# Reading a minibinder's interface with Igag_0020

The starting design is a 68-residue minibinder that lays its first helix and first strand against the nucleoside-triphosphatase Igag_0020 from Ignisphaera. No experiment underlies the structures or binding outcomes described here; all are computed predictions.

Target sequence: MIVVITGRPGVGKSTVFNRVVSRLKDLGLKIYGFYCPEVREGSRRIGFKIIDIHTNDQGWLAISMDKAIQMGFNRYSKRIGRYFVVYDEAKTIGINALRRIYSDPNGILGIDEIGPMELSIDELRKEIISAIMKSNKAILVVHRNLSDRDIIDIFKRRNALFYTVLESNREFIHDEIVKMFVNISTM

Starting design: MDFDFKWYIDALERVFRFLLRRFPVPVSATLFDSGRLIPIFVGRGMTARRSRRFSRIFARLMRRELRR

Backbone model:
């Protein structure tokens, strides 16, 4: 079963993801994968982290152009919009986080977000695809402009369940998603 | 006509917004293939008959949107 969370930027997709993951952990279920919270200095967003859901190991996914220059950041990085993607850190943390599903295939794969920055890292992209294919259960936050044909084809073949987060449902939709994982587990 | 993920997600959003405006019950989830749709989960007090009705309406609207 693949659950896909979508919605407009800023609608609350990550809040929904976090509520679901927290509830599933409270029920004793194992979640493997990563999430990518924004980092702020005051009100200014300066980048995104990548965090292993299971271990809390973390690194940079992306840093704003201005902040990267200020920090003297000179690693081989790829530019996406106004951010430098921190290729080596994001790859290492992301791949290690995803590979945990291979030793516990009854666990739940969790990714927030499958988006342009994460997919710009070829080795991480390949591991995302492999982890989705090998997982029995997945909860995935997906960028609504996804164009990756390999990932879309998996969603088609696996009959992915799409949950669109709206302002009108964002306070309740996590309860519906949790029920999908609990009801299947009790059968 | 080639599948467009954004177009599909936009269709989902339009159908959900329409249903939530007319019916004060959360409508969540659908499937890609064969026009089959996930049953719509509704809040407490929603009967199985009402849930099946919402699921049928949702399925009909989605099939219409995907033919556009």
């Amino acid at each position: 079963m693949i659950v896909v969370i979508t919605g407009r930027p800023g609608v609350g997709k990550s809040t929904v993801f976090n509520r679901v993951v927290s509830r599933l952990k409270d029920l004793g279920l194992k979640i493997y994968g990563f999430y990518c919270p924004e980092v702020r200095e005051g009100s200014r967003r300066i980048g995104f982290k990548i965090i292993d859901i299971h271990t809390n190991d973390q690194g940079w996914l992306a840093i704003s152009m201005d902040k990267a220059i200020q920090m003297g950041f000179n690693r081989y990085s790829k530019r996406i919009g106004r951010y430098f993607v921190v290729y080596d850190e994001a790859k290492t943390i992301g791949i290690n986080a995803l590979r945990r599903i291979y030793s516990d295939p009854n666990g739940i794969l969790g990714i927030d977000e499958i988006g342009p920055m994460e997919l710009s890292i070829d080795e991480l992209r390949k591991e995302i695809i492999s982890a989705i294919m090998k997982s029995n259960k997945a909860i995935l936050v997906v960028h609504r402009n996804l164009s990756d044909r390999d990932i879309i084809d998996i969603f088609k073949r696996r009959n992915a369940l799409f949950y669109t987060v709206l302002e009108s449902n964002r306070e309740f939709i996590h309860d519906e998603i949790v029920k999908m994982f609990v009801n299947i587990s009790t059968m | 006509m080639d599948f467009d993920f954004k177009w599909y997600i936009d269709a989902l959003e339009r159908v959900f917004r329409f249903l939530l405006r007319r019916f004060p019950v959360p409508v969540s989830a659908t499937l890609f293939d064969s026009g089959r749709l996930i049953p719509i989960f509704v809040g407490r007090g929603m009967t199985a008959r009402r849930s099946r009705r919402f699921s049928r309406i949702f399925a009909r609207l989605m099939r219409r949107e995907l033919r556009r």

On the binder's first helix, F5 sits among target V142, R144, L146, I152 and F162, while D10, E13 and R17 form salt bridges. The first strand pairs with the target's sheet through backbone hydrogen bonds from A29 and T30 to target F162.

Residues belong to the binder unless marked as the target's. Each round is compared with the parent, the best design up to that point.

## The helix and the two strands

Round 1. What does I9E+L31Q+I38L do to the starting design?

Prediction: The modelled interaction gets weaker. In the parent, helix residue I9 rests against target T6, R144 and F162, strand residue L31 meets target N159 and L161, and I38 has no lasting contact. The variant cannot be placed reliably. Making two hydrophobic contact residues polar is a plausible cause, but the edits cannot be judged separately.

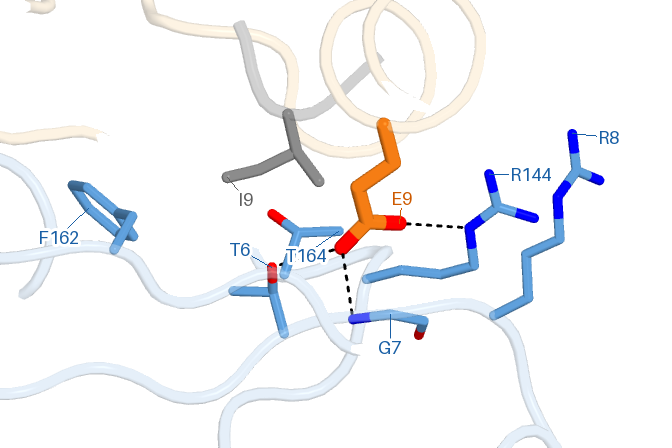
I9E beside target T6, R144 and F162, with the old side chain gray, the new one orange and target residues blue. Here and below, any dashes link polar atoms that lie close in one sampled model; the discussion ignores those that don't recur across predictions.

Round 2. How does V42R, on the second strand, affect binding?

Prediction: Predicted affinity increases, and V42R is carried forward. Valine makes no consistent contact here, whereas arginine reaches M180 on a target helix. The longer side chain probably spans a gap, offering its aliphatic stem to the methionine.

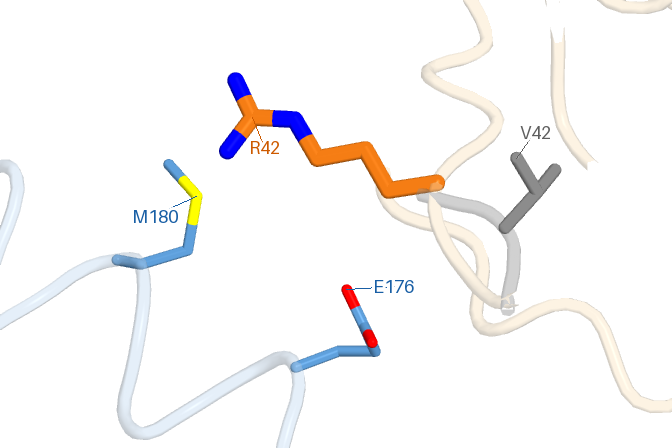
V42R with target E176 and M180.

Round 3. What follows from L31F on the first strand?

Prediction: Predicted affinity is about the same, so the parent stays. L31 only grazes target N159 and A160 in the current parent, while phenylalanine lies against target N159 and L161. Fuller contact does not by itself make a better design.

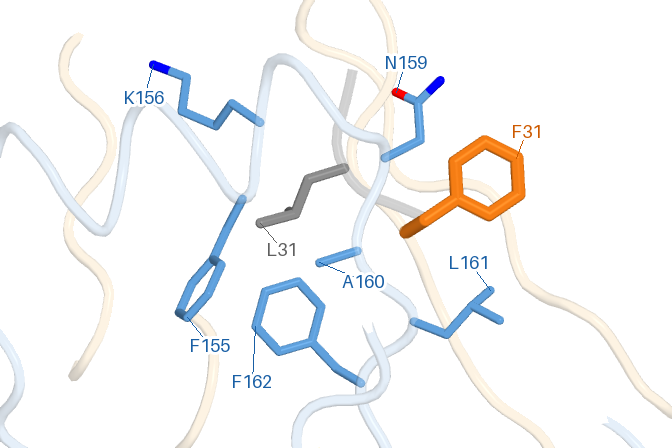
L31F with target N159, A160 and L161 among its neighbors.

## The helix face and the strand pairing

Round 4. How does the design respond to F5Y+E13R+A29L?

Prediction: It is predicted to bind far more weakly, and no dependable placement emerges. F5Y adds a hydroxyl to a ring that sits in a largely hydrophobic pocket. E13R puts a positive charge where glutamate pairs with target R8 and R144. A29L enlarges a small residue next to target F162. Any of the three could contribute.

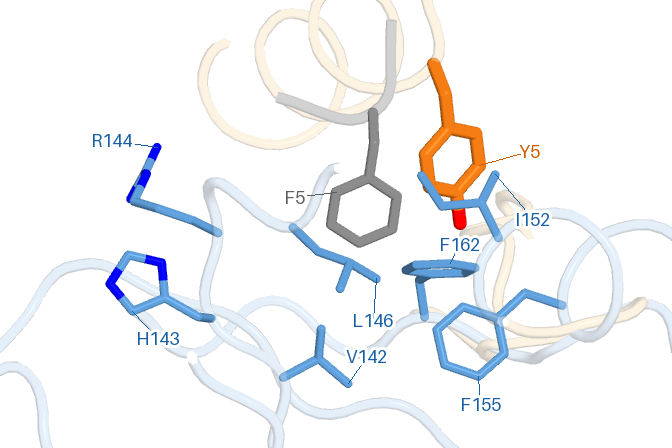
F5Y, laid onto the earlier design's pose, among target V142, L146, I152 and F162.

Round 5. What happens with E13Q+A29L+R42V?

Prediction: Predicted affinity decreases sharply, and the binder's position becomes uncertain. Glutamine lacks the charge behind E13's salt bridges to target R8 and R144, and R42V removes the arginine that reaches target M180. A29L is shared with the previous round, which makes it a suspect without isolating its effect.

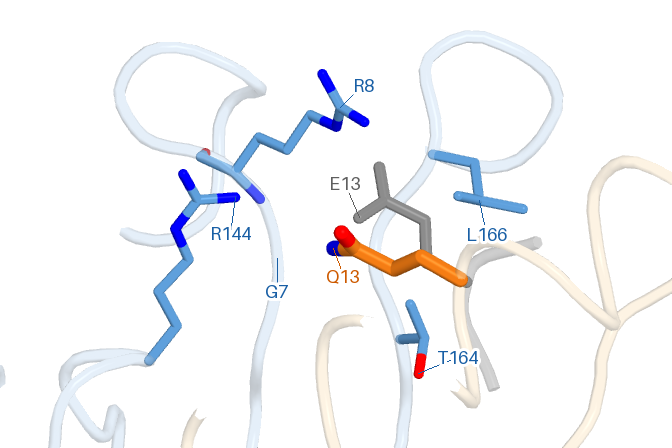
E13Q near target R8, R144, T164 and L166.

Round 6. What is the effect of E13I alone?

Prediction: The variant is predicted to bind more weakly. Glutamate bridges to target R8 and R144 and also touches target T164 and L166, while isoleucine meets only target G7 and R8. Elsewhere, R17 loses its salt bridge to target E167, and K6 comes close to the like-charged target R144. This arginine-rich patch appears to favor an acid over a hydrophobic group.

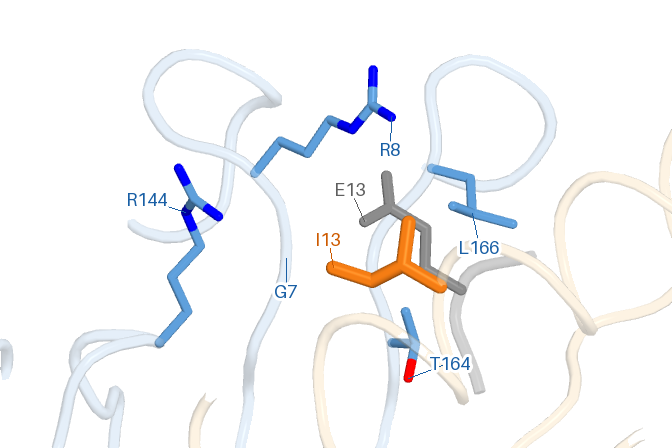
E13I with target G7, R8 and R144 nearby.

Round 7. Where does A29R, in the first strand, leave the design?

Prediction: The modelled interaction gets much weaker, with no trustworthy binding arrangement. The parent's alanine makes only light contact with target F162, but it lies where the backbones pair in the starting design. A long, charged side chain may prevent that close approach, and crowding would also fit both variants containing A29L.

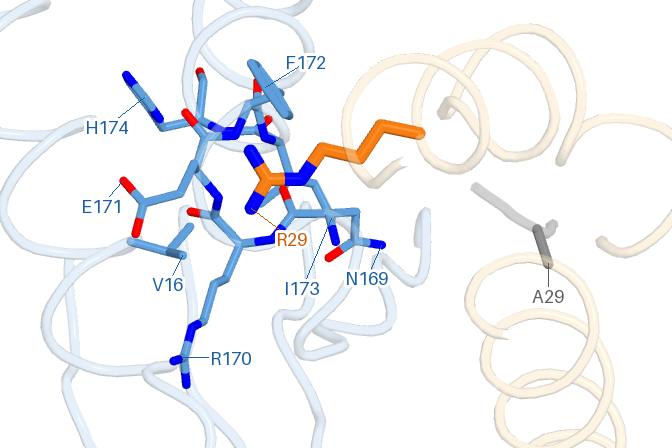
A29R, laid onto the earlier design's pose, with target V16, N169, F172 and I173.

## The far end of the helix and the strand flanks

Round 8. Does L20S, late in the first helix, alter binding?

Prediction: Modelled binding is essentially unchanged, and the parent is kept. Leucine brushes target L166, S168 and N169, and serine retains a faint contact with target S168. In this parent, the position seems to have little to lose.

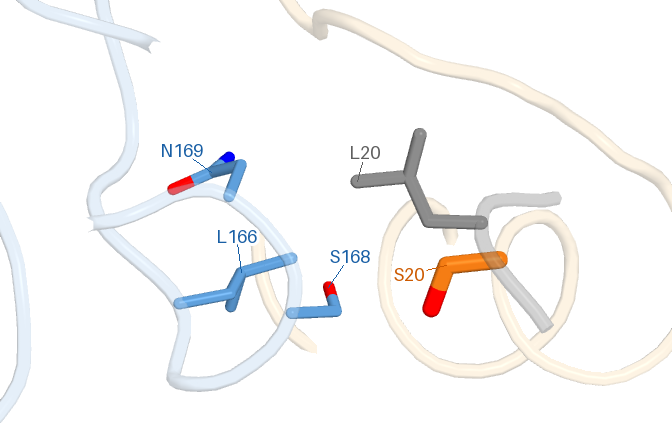
L20S beside target L166, S168 and N169.

Round 9. What comes of A29I+R42Y+G43K?

Prediction: Predicted affinity decreases, and the variant has no well-defined placement. The edits replace the small A29 beside target F162, the arginine against target M180, and a loop glycine that skims target E176. The result again fits limited room at position 29, although the other edits may share responsibility.

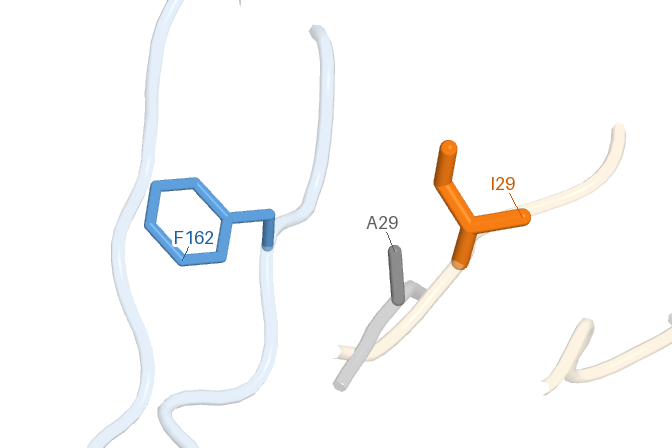
A29I next to target F162.

Round 10. How does P26N, early in the first strand, compare with the parent?

Prediction: The two are predicted to bind about equally well, so the edit is not retained. Proline has no stable partner on the target, while asparagine settles against target F172. That added contact brings no clear benefit.

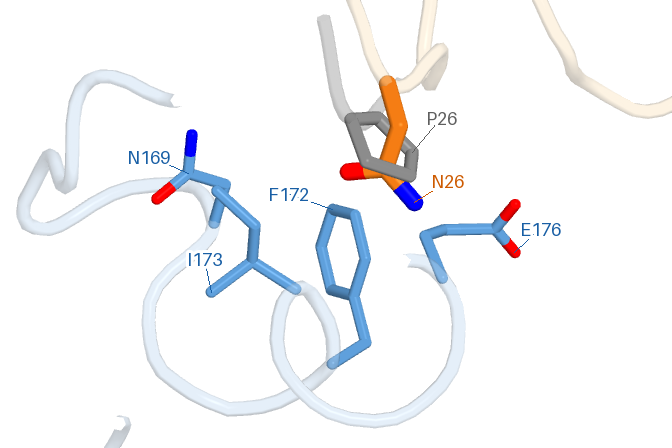
P26N with target N169, F172, I173 and E176.

Round 11. What does P26S+T30V+F32T do along the same strand?

Prediction: The design is predicted to bind far more tightly and becomes the parent, with all three edits joining V42R. S26 meets target E176, where proline had no regular contact. V30 rests against target N159, replacing threonine's slight contacts with target A160 and L161. T32, like the phenylalanine before it, only skims target K156 and N159.

Unedited residues gain contacts too: L20 with target N169, and L31 with target F155 and K156. The strand may seat better as a whole, since valine and threonine suit an extended backbone and replacing proline frees a backbone NH. No single edit can take the credit.

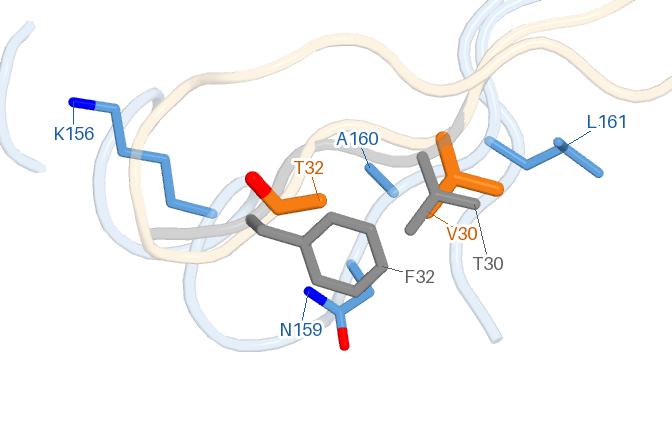
F32T and T30V with target K156, N159, A160 and L161.

## The hydrophobic pocket and the sheet edge

Round 12. How does the helix respond to K6F+I9L+L20Q?

Prediction: The modelled interaction gets weaker. F6 keeps lysine's contact with target N145 and adds target R144, while L9 touches target T6 and F162 just as isoleucine does. Q20 loosens the contact with target N169. Meanwhile, F3 loses target I152, and F5 loses target V142 and R144, suggesting that the combination unsettles the start of the helix.

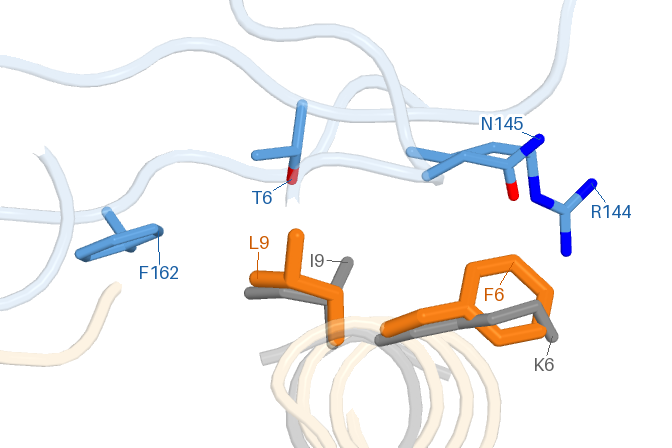
I9L and K6F with target T6, R144, N145 and F162.

Round 13. What is the outcome of F5D?

Prediction: There is a large decrease in predicted affinity. Phenylalanine nestles among target V142, R144, L146, I152 and F162, and aspartate holds none of these contacts. The neighbors rearrange: I9 loses target F162, F3 trades target K156 for target F162, and D4 forms salt bridges with target R149 and K156. Those new pairings apparently cannot make up for removing the ring from its pocket.

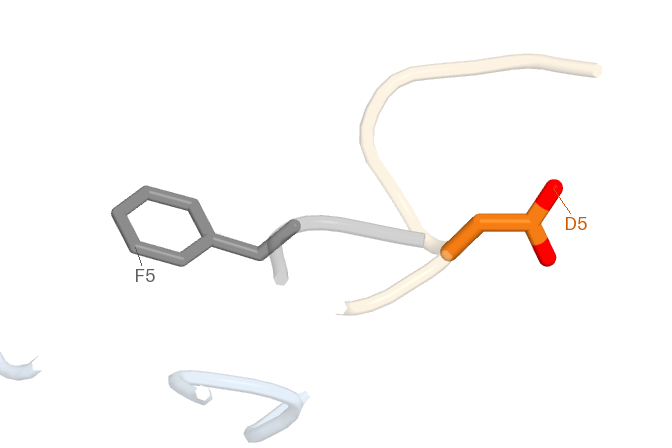
F5D, with the old binder laid onto the new pose and no target residue close enough to draw.

Round 14. And what of V30M on the first strand?

Prediction: Predicted affinity holds roughly level, and valine stays. Methionine keeps the contact with target N159 and adds target L161, but S28 loses its own contact with that leucine. The gain and loss may offset each other.

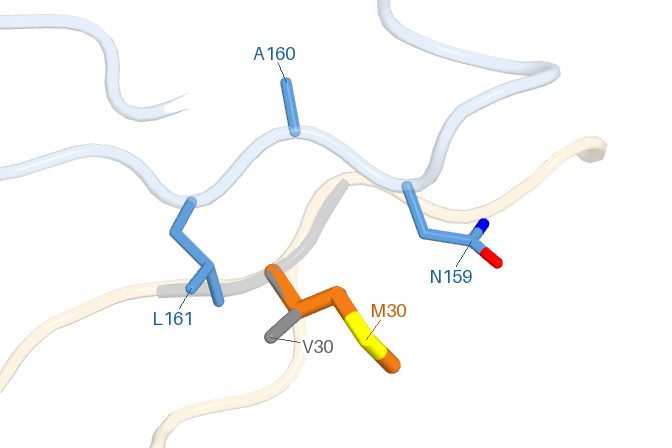
V30M beside target N159, A160 and L161.

Round 15. What does G35D do on the second strand?

Prediction: The variant is predicted to bind much more weakly and cannot be positioned with confidence. Glycine has only a glancing contact with target K156, so the contacts do not explain the size of the loss. The binder may need glycine's small size or backbone freedom here, even with a lysine nearby that could attract an acid.

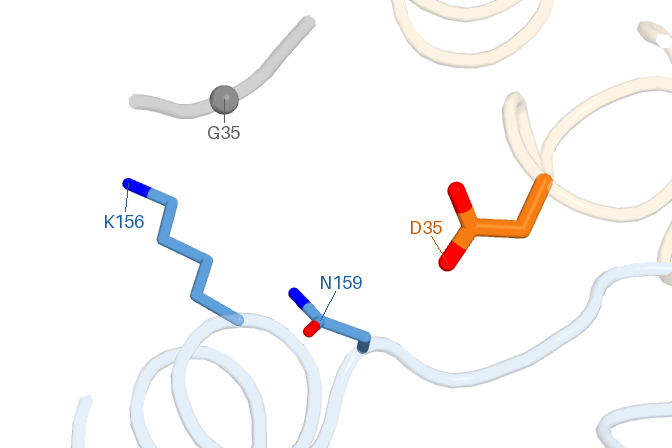
G35D, laid onto the earlier design's pose, near target K156 and N159.

## The aromatic positions of the helix

Round 16. How does the design fare with F16A?

Prediction: The modelled interaction gets stronger, and F16A joins the parent. Phenylalanine lies against target T164, whereas alanine just brushes target L166. Elsewhere, F5 gains target F155, and L20 gains target S168 and F172. Some packing is lost, between E13 and target L166, S26 and target E176, and S28 and target L161. Removing the bulky ring may let the helix settle better on either side of it.

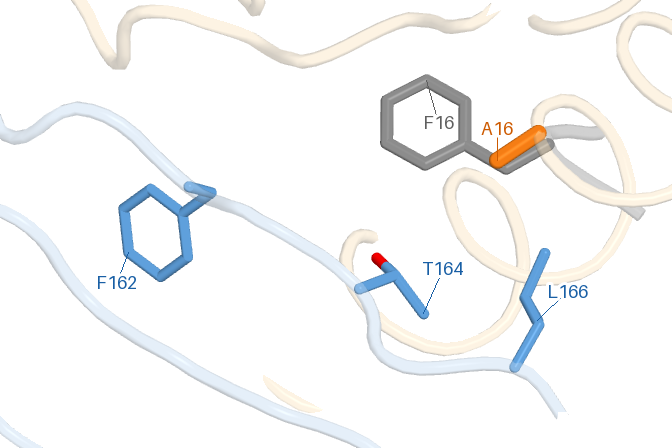
F16A with target F162, T164 and L166.

Round 17. What results from F5M+K6D+S26N?

Prediction: Predicted affinity decreases steeply. M5 keeps target R144, L146 and F162 and adds target T6, but gives up target V142, I152 and F155. D6 exchanges lysine's contact with target N145 for a salt bridge and a backbone hydrogen bond with target R144. N26 preserves the hydrogen bond to target E176 and adds contact with target F172.

F3 also loses target I152 and K156, and I9 shifts from target F162 to target R144. Poorer packing around the pocket probably outweighs the polar gains, though F5M is not tested alone.

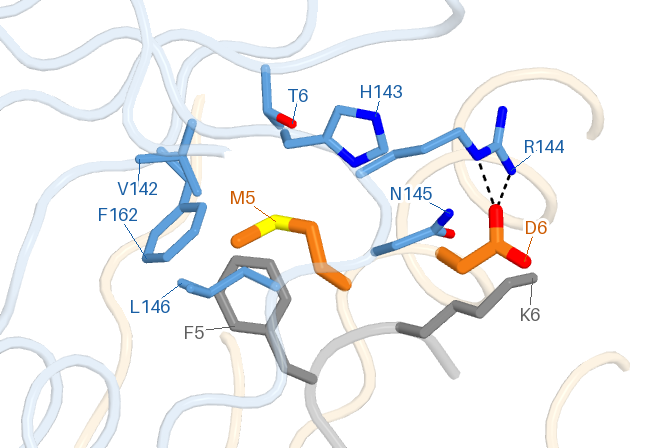
F5M and K6D near target V142, R144, N145, L146 and F162.

Round 18. How does F5K compare with the parent?

Prediction: It is predicted to bind more weakly and is not kept. Lysine maintains none of the ring's pocket contacts, F3 loses target K156, and K6 loses target N145. As with aspartate, a charged group seems poorly suited to this hydrophobic site.

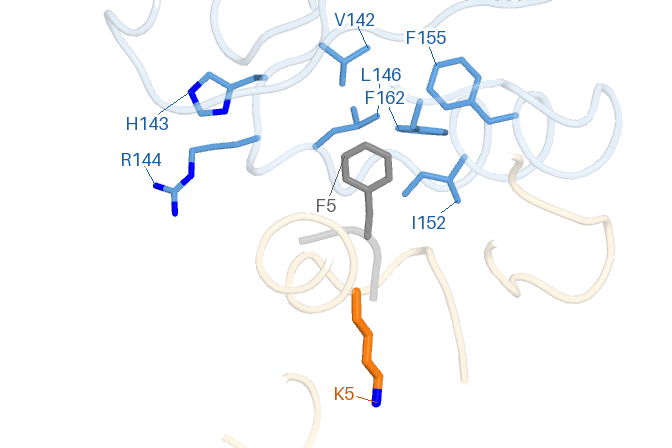
F5K with target V142, L146, I152, F155 and F162.

## The whole interface

The best design is the parent from round 16, carrying F16A+P26S+T30V+F32T+V42R. It is predicted to bind far more tightly than the starting design, and its interface is modelled with confidence.

Final design: MDFDFKWYIDALERVARFLLRRFPVSVSAVLTDSGRLIPIFRGRGMTARRSRRFSRIFARLMRRELRR

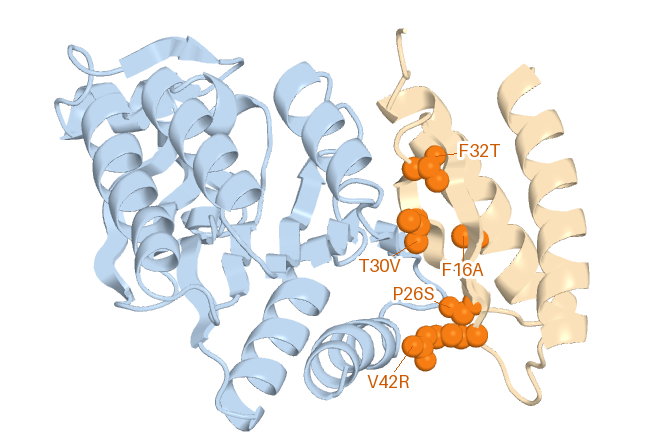
The final complex, with the target pale blue, the binder pale orange and side chains that differ from the start as orange spheres.

On the helix, the predictions favor phenylalanine at position 5, filling the pocket of target V142, L146, I152, F155 and F162, with hydrophobic F3 and I9 alongside. They favor glutamate at position 13 to pair with target R8 and R144, next to the salt bridge from D10. At position 16, a small alanine is preferred to a ring.

On the strands, they favor alanine at position 29, whose backbone pairs with target F162, along with glycine at 35 and arginine at 42, which reaches the target helix bearing E176 and M180. S26, V30 and T32 are favored as a set. Positions 20, 26, 30 and 31 each tolerate the single edit tried there.

The predictions argue against a charge of either sign at position 5, loss of the acid at 13, bulk at 29 and aspartate at 35. Extra contacts at the margins appear to be worth little if the pocket packing or the close strand pairing is given up for them.